# Designing a nanobody against a Paenibacillus DUF7662 protein

The target is a DUF7662 domain-containing protein from an unclassified Paenibacillus.

Target sequence: MFKFENISRVLQLTDNNQATLKIEHLNELVKEIDPDGFPNSAYDKSWRTWWSNNKSSPKRQCHAWLSVGWQTDVSKSKQGEYITFIRE

Starting nanobody, numbered sequentially rather than by an antibody scheme: QVQLVESGGGSVQAGGSLRLSCAASGSLSSFVTVGWYRQAPGKQRELVAAITFSGRTNYADFVKGRFTISRDNAKNTVYLQMNSLKPEDTAVYYCKAVKLEGGEISEIIHYWGQGTQVTVSS

The two are predicted to dock like this:
Amino acid sequence: MFKFENISRVLQLTDNNQATLKIEHLNELVKEIDPDGFPNSAYDKSWRTWWSNNKSSPKRQCHAWLSVGWQTDVSKSKQGEYITFIRE
Amino acid sequence: QVQLVESGGGSVQAGGSLRLSCAASGSLSSFVTVGWYRQAPGKQRELVAAITFSGRTNYADFVKGRFTISRDNAKNTVYLQMNSLKPEDTAVYYCKAVKLEGGEISEIIHYWGQGTQVTVSS
């Protein structure tokens, strides 16, 4: 699942313990590697599940941020607009 | 302020080769992604190749194995080796880099070079 590798890199370059990033900008970065970009479920009513930290499958997108020590916080995120990432 | 300077463009006959270079004013490790785009007269700017920090690459379908993107972090330079050039490859080639900048909601900023002309004659 390295379609989302650029998300990992953005987070690695962040000095703070919280980063709030526009979904459209993350999608542009993903499209540089995979022209399809984010699926509809990243934006629609299922967006909290799509952006969740659930490791139920090795192919899930969450490995892009979990592998570099970050997690999403969907309670500080907004559907279709931005996702907040946090780390210790 | 990030500056990107392309070089290596020029005129060649079909079947020829060129190597484009993109020198960055800052460390390449500070960018999320670096890539090459091109724009021919009357057409939209289109992705040619991109390279991630880990060295993974993506190529547009029209490249068909003819071009190779690479990076040299020690020289702060990204290259595009173009082989088997065709007249339809004639375009201005632009280097692009992406950097994260802070704020209340962090922004992802795109930097572009001035472009370098590639002309392939039949």
């Amino acid at each position: 699942m390295f379609k989302f590798e650029n998300i990992s890199r953005v987070l690695q370059l962040t000095d703070n313990n919280q980063a709030t990033l526009k979904i459209e900008h993350l999608n542009e970065l993903v499209k540089e590697i995979d022209p399809d970009g984010f699926p509809n479920s990243a934006y629609d009513k299922s967006w909290r599940t799509w952006w969740s930290n659930n490791k139920s499958s090795p192919k899930r997108q969450c490995h892009a941020w979990l592998s570099v020590g970050w997690q999403t916080d969907v309670s500080k995120s907004k559907q279709g607009e931005y996702i907040t990432f946090i780390r210790e | 302020q990030v500056q990107l300077v392309e070089s290596g463009g020029g005129s060649v006959q079909a079947g020829g080769s060129l190597r484009l270079s993109c020198a960055a004013s800052g460390s390449l490790s500070s960018f999320v992604t670096v890539g090459w785009y091109r724009q021919a007269p009357g057409k939209q700017r289109e992705l040619v190749a991109a390279i991630t920090f880990s060295g993974r690459t993506n190529y547009a379908d029209f490249v068909k194995g003819r071009f190779t993107i690479s990076r040299d972090n020690a020289k702060n330079t990204v290259y595009l080796q173009m082989n088997s050039l065709k007249p339809e490859d004639t375009a201005v080639y632009y280097c692009k880099a992406v950097k994260l900048e802070g704020g209340e909601i962090s922004e992802i900023i795109h930097y572009w070079g001035q472009g370098t002309q590639v002309t392939v004659s039949s």

Every structure and outcome here is a prediction, with no binding measurement behind it.

## 1. What do S30N, A50R, T52D and L100T do together?

The calculation strongly disfavors them and finds no reliable pose. In the starting nanobody, which remains the incumbent, Thr52 in CDR2 hydrogen-bonds to target Glu5, and Leu100 in CDR3 rests against target Val10 and Thr14. Aspartate may repel that glutamate, while threonine offers less hydrophobic surface than leucine.

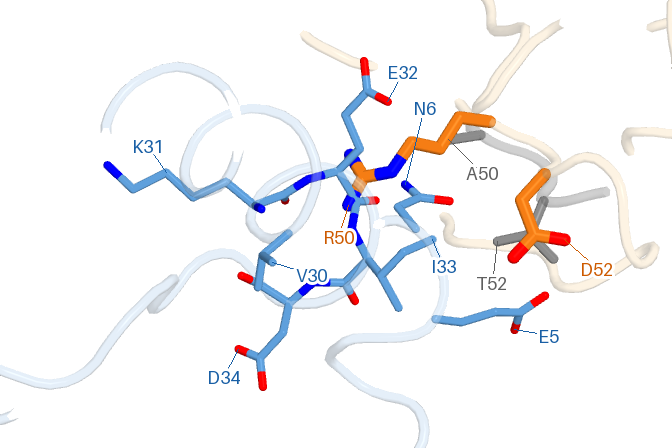
T52D and A50R overlaid on the earlier pose near target Glu5, Glu32 and Ile33, with old side chains gray, new ones orange and target residues blue. These views use one predicted model apiece and draw its polar contacts as dashes; the text counts only contacts that most of the models share.

## 2. How do T52A, F53P, S106G and I108P fare?

A much weaker binder is expected, and its placement is uncertain. The prolines replace CDR2's Phe53, which lies against target Arg9, and CDR3's Ile108, which meets target His25 and Leu29. They could distort both loops, and Ala52 cannot keep threonine's hydrogen bond.

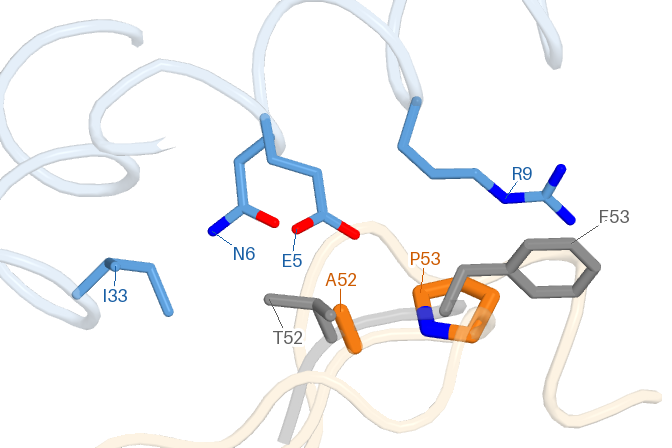
T52A and F53P on the earlier pose, near target Glu5 and Arg9.

## 3. What happens with G102Q and H110E?

This CDR3 pair is strongly favored by the calculation and is carried forward. Gly102 had no lasting contact, whereas Gln102 hydrogen-bonds to the backbone of target Leu13, Asp15 and Asn16. An amide suits such an exposed loop because it both donates and accepts hydrogen bonds. Glu110 gives up histidine's bond to target Glu28, so glutamine looks the likelier contributor, though neither mutation is tested alone.

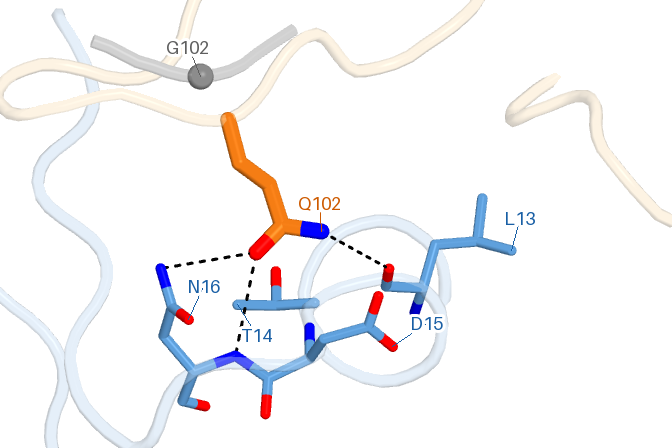
G102Q beside target Leu13, Thr14, Asp15 and Asn16.

## 4. Where do V32I, F53Y, V98F and E107L lead?

The design is expected to be a stronger binder and becomes the incumbent. In CDR3, Val98 reached only target Leu29, while Phe98 also covers Glu28 and Glu32. Leu107 settles against target Lys22 and His25, which glutamate only grazed. Ile32 in CDR1 and Tyr53 in CDR2 keep their predecessors' partners. Broader packing plausibly explains the group's gain.

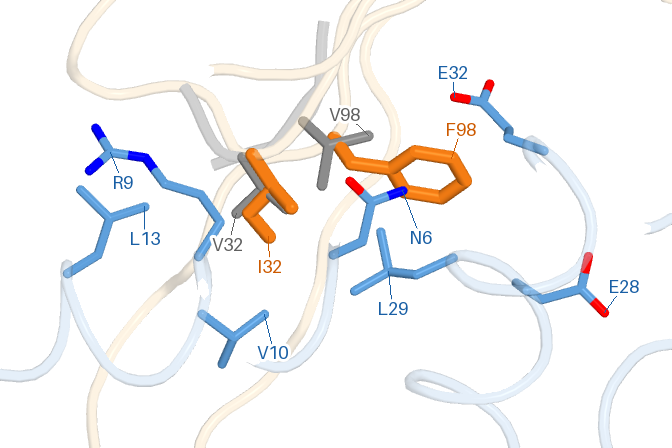
V32I and V98F with target Val10, Glu28, Leu29 and Glu32.

## 5. What does S30N do alone?

The calculation sees little difference, so Ser30 stays. Either side chain at this CDR1 position merely brushes target Leu13.

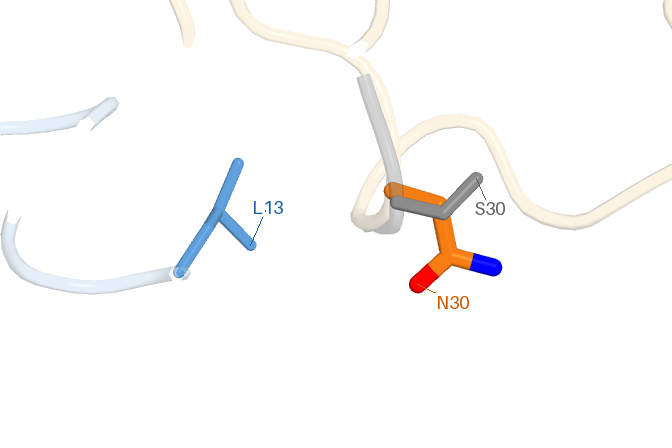
S30N beside target Leu13.

## 6. What about F31W, R56V, N58Y and S106V?

The calculation heavily disfavors this set. In CDR2, Val56 loses arginine's salt bridge to target Glu5, and Tyr58 trades a hydrogen bond to the backbone of target Glu32 for packing. CDR3's Val106 keeps its backbone pairing with target Thr20, but Gln102 loses part of its hold. The missing polar contacts may outweigh the added packing.

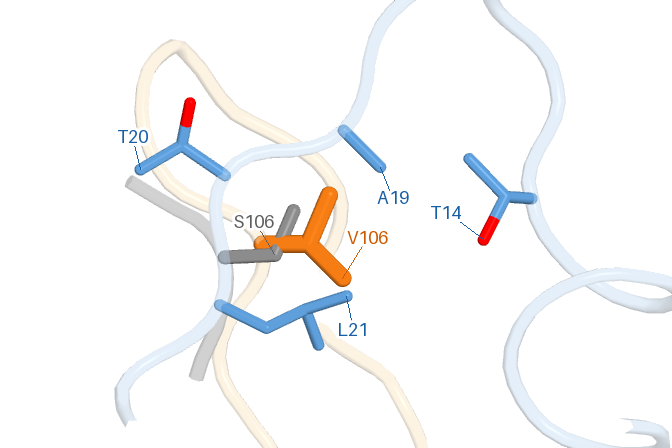
S106V with target Ala19, Thr20 and Leu21.

## 7. How do F31D and L100Y compare with the incumbent?

They are expected to make a far weaker binder, with no dependable pose. CDR1's Phe31 is marginal to the interface, while CDR3's Leu100 sits against target Val10 and Leu13. Tyrosine might crowd that patch, or aspartate might unsettle CDR1.

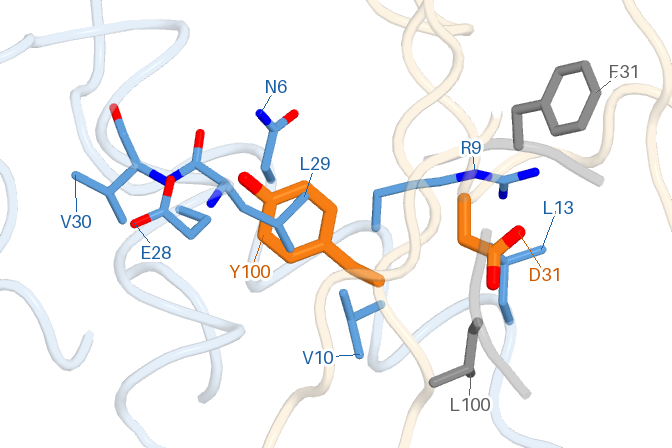
L100Y and F31D on the earlier pose, near target Arg9, Val10 and Leu13.

## 8. What comes of Y53R, T57I, F98N and L107F?

This design is disfavored by the calculation. In CDR3, Asn98 hydrogen-bonds to target Glu32 but retains only Leu29 of phenylalanine's packing partners. In CDR2, Arg53 puts a positive charge against target Arg9, while CDR1 loses contacts with that same arginine. Either change could contribute.

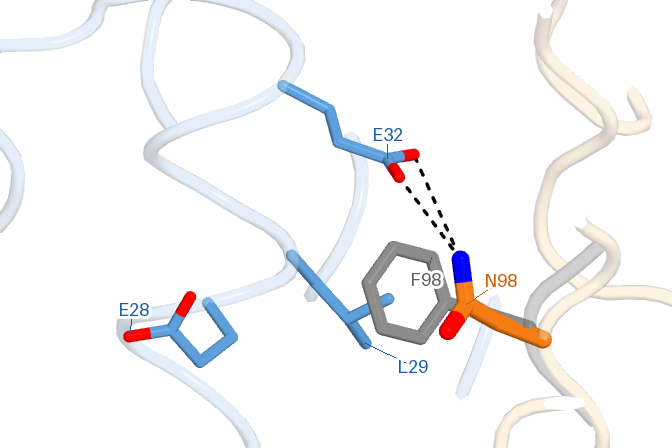
F98N with target Glu28, Leu29 and Glu32.

## 9. What follows from S29G and F31Y?

A much weaker binder is expected, and it adopts a different pose. Ser29's backbone hydrogen bond to target Arg9 disappears, and neither new CDR1 residue holds a steady contact. Glycine may leave the loop too flexible.

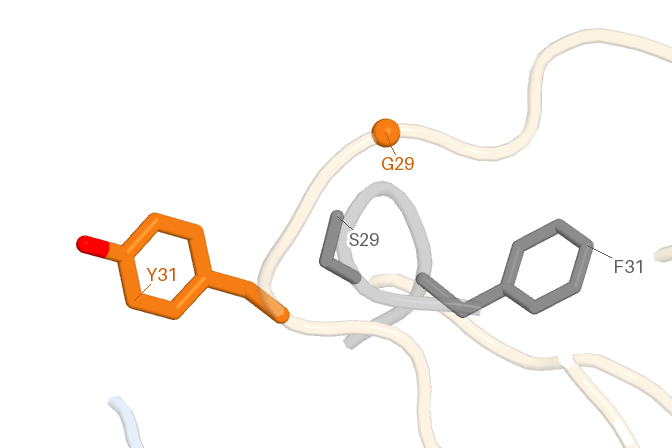
S29G and F31Y, with the old binder overlaid on the new pose.

## 10. How are I32L, Y53S, S54R and L107Y received?

The calculation disfavors them by a wide margin. CDR1's Leu32 exchanges target Asn6 for Leu13. In CDR2, Ser53 hardly reaches target Arg9, and position 54 switches its hydrogen bond from target Glu5 to Gln12. Losing the aromatic ring against the arginine is one plausible cost.

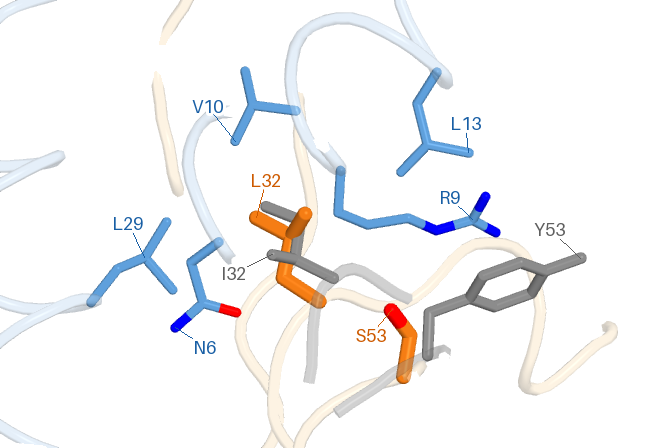
I32L and Y53S with target Asn6, Arg9 and Leu13.

## 11. What do A50E and F98Y bring?

The pair is expected to give a far weaker binder. Replacing CDR2's small Ala50 with glutamate sets a negative charge beside target Glu32, where repulsion is likely. CDR3's Tyr98 gains a hydrogen bond to that glutamate, but binder Thr33 loses its own, and binder Thr52 lets go of target Glu5.

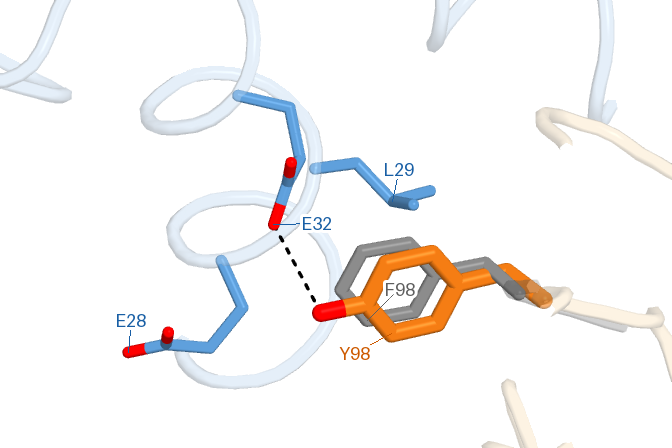
F98Y with target Glu28, Leu29 and Glu32.

## 12. How do S30F, F98Y, I105L and I108D turn out?

They are strongly disfavored by the calculation, which cannot place the binder with confidence. The incumbent's Ile108 in CDR3 nestles among target Leu21, His25, Leu26 and Leu29. Burying aspartate in such greasy surroundings is probably costly, although the other mutations may share the blame.

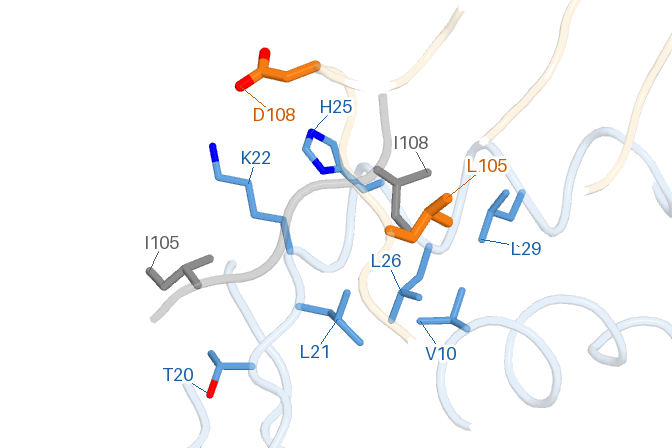
I108D and I105L on the earlier pose, near target Thr20, Leu21, His25 and Leu29.

## 13. What does S54R do by itself?

Predicted binding is about unchanged, and the incumbent stands. At this CDR2 position, serine's hydrogen bond to target Glu5 gives way to packing, with no salt bridge despite the opposite charges. This suggests that design 10's drop involves its other mutations.

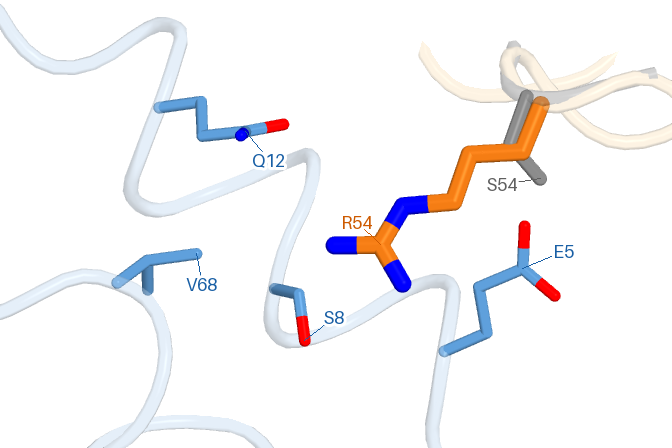
S54R with target Glu5, Ser8 and Gln12.

## 14. What does S54D do by itself?

The calculation favors it, making this design the incumbent. Instead of hydrogen-bonding to target Glu5, position 54 now forms a salt bridge with target Arg9. Neighboring Tyr53 gains a hydrogen bond to target Gln12 and contact with Leu13. These additions apparently outweigh CDR1's lost contacts with target Asn6 and Arg9.

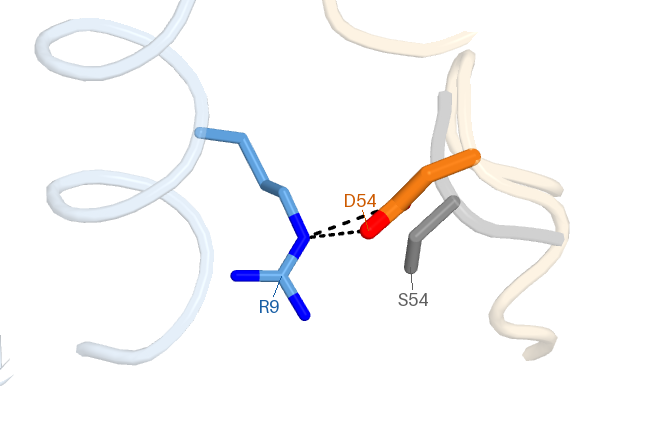
S54D beside target Arg9, with the old binder overlaid on the new pose.

## 15. What results from T33I, T52E, R56Y and Q102L?

The result is expected to be a much weaker binder. CDR1's Ile33 cannot keep threonine's hydrogen bond to target Glu32, CDR2's Tyr56 drops the salt bridge to target Glu5, and CDR3's Leu102 has no amide to offer the target backbone. New salt bridges, from Glu52 to target Arg9 and Lys96 to target Glu32, seem not to compensate.

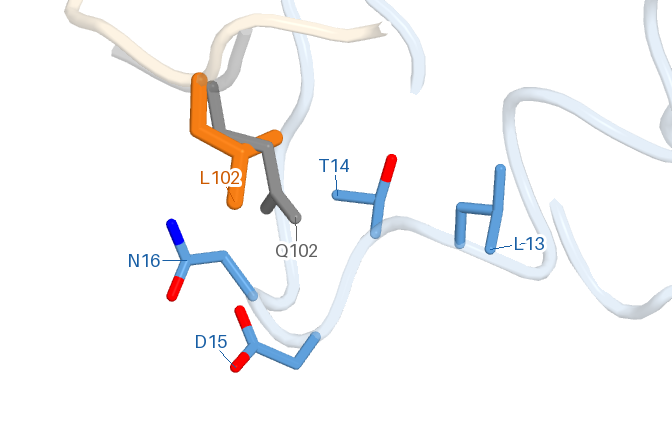
Q102L beside target Leu13, Thr14, Asp15 and Asn16.

## 16. How does I108P fare alone?

It is sharply disfavored by the calculation. Pro108 touches target His25 and Leu29 but loses isoleucine's contacts with Leu21 and Leu26, along with the backbone hydrogen bond to His25. Proline is shorter and lacks a backbone NH, which likely explains those losses.

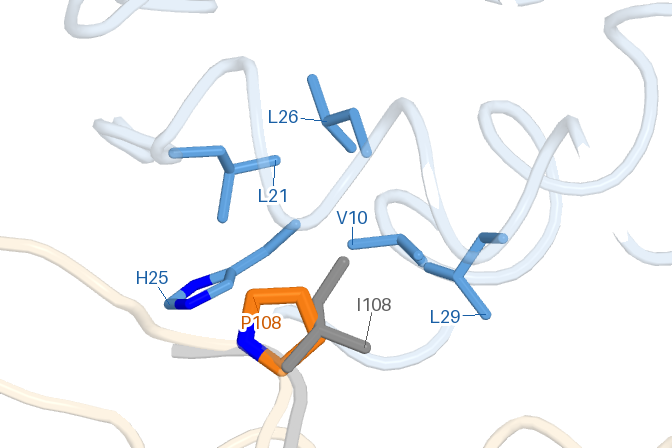
I108P among target Leu21, His25, Leu26 and Leu29.

## 17. What is the effect of D54W?

A weaker binder is expected, so Asp54 stays. Tryptophan spreads across target Glu5, Ser8, Arg9 and Gln12, but the salt bridge goes, as does Tyr53's hydrogen bond to target Gln12. Charge pairing appears to be worth more here than bulk.

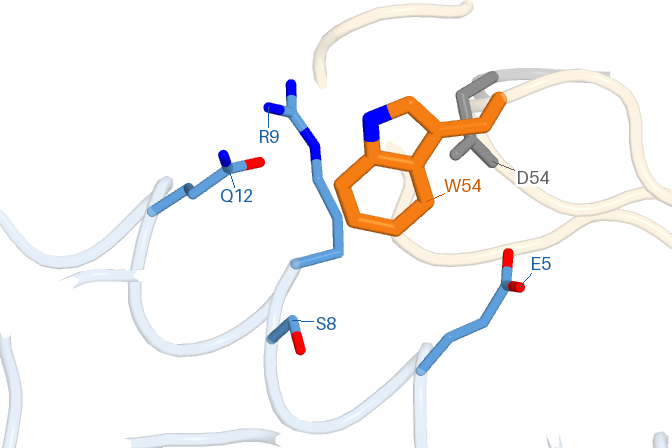
D54W near target Glu5, Ser8, Arg9 and Gln12, with the old binder overlaid on the new pose.

## What does this target want from a binder?

Design 14 is the best overall and is expected to be a much stronger binder than the start, with a confidently modelled interface. It carries V32I, F53Y, S54D, V98F, G102Q, E107L and H110E.

Final sequence: QVQLVESGGGSVQAGGSLRLSCAASGSLSSFITVGWYRQAPGKQRELVAAITYDGRTNYADFVKGRFTISRDNAKNTVYLQMNSLKPEDTAVYYCKAFKLEQGEISLIIEYWGQGTQVTVSS

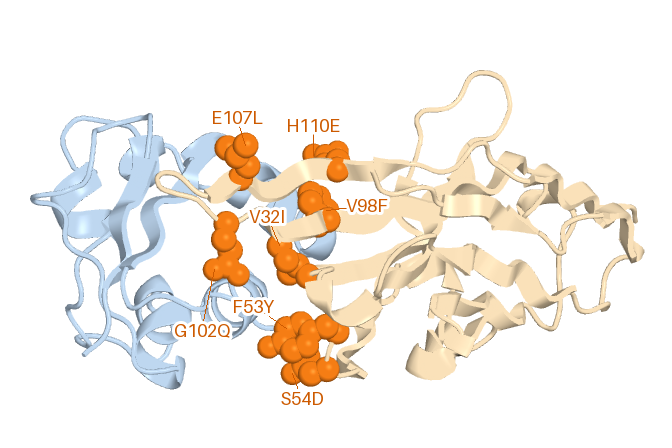
The final complex, with the target pale blue, the binder pale orange and side chains that differ from the start as orange spheres.

In CDR3, the predictions favor hydrophobic side chains against the target's helices: Phe98 over target Glu28, Leu29 and Glu32, Leu100 on target Val10 and Leu13, and Leu107 and Ile108 around target His25. Polar contacts flank them, with Gln102 bonding to the backbone of target Leu13 and Asp15, and Ser106 pairing backbones with target Thr20.

In CDR2, they favor matched charges, with Asp54 facing target Arg9 and Arg56 facing target Glu5, alongside an aromatic Tyr53. Target Glu32 is met by small, neutral Ala50 and by hydrogen bonds from binder Thr33, Tyr37 and Asn58.

Single mutations support the preferences at binder positions 54 and 108, while the rest are inferred from contacts and combined changes. The predictions argue against proline at 108 and, less directly, against acidic residues at 50 or 108 and against trading the polar contacts of Arg56 or Gln102 for hydrophobic bulk.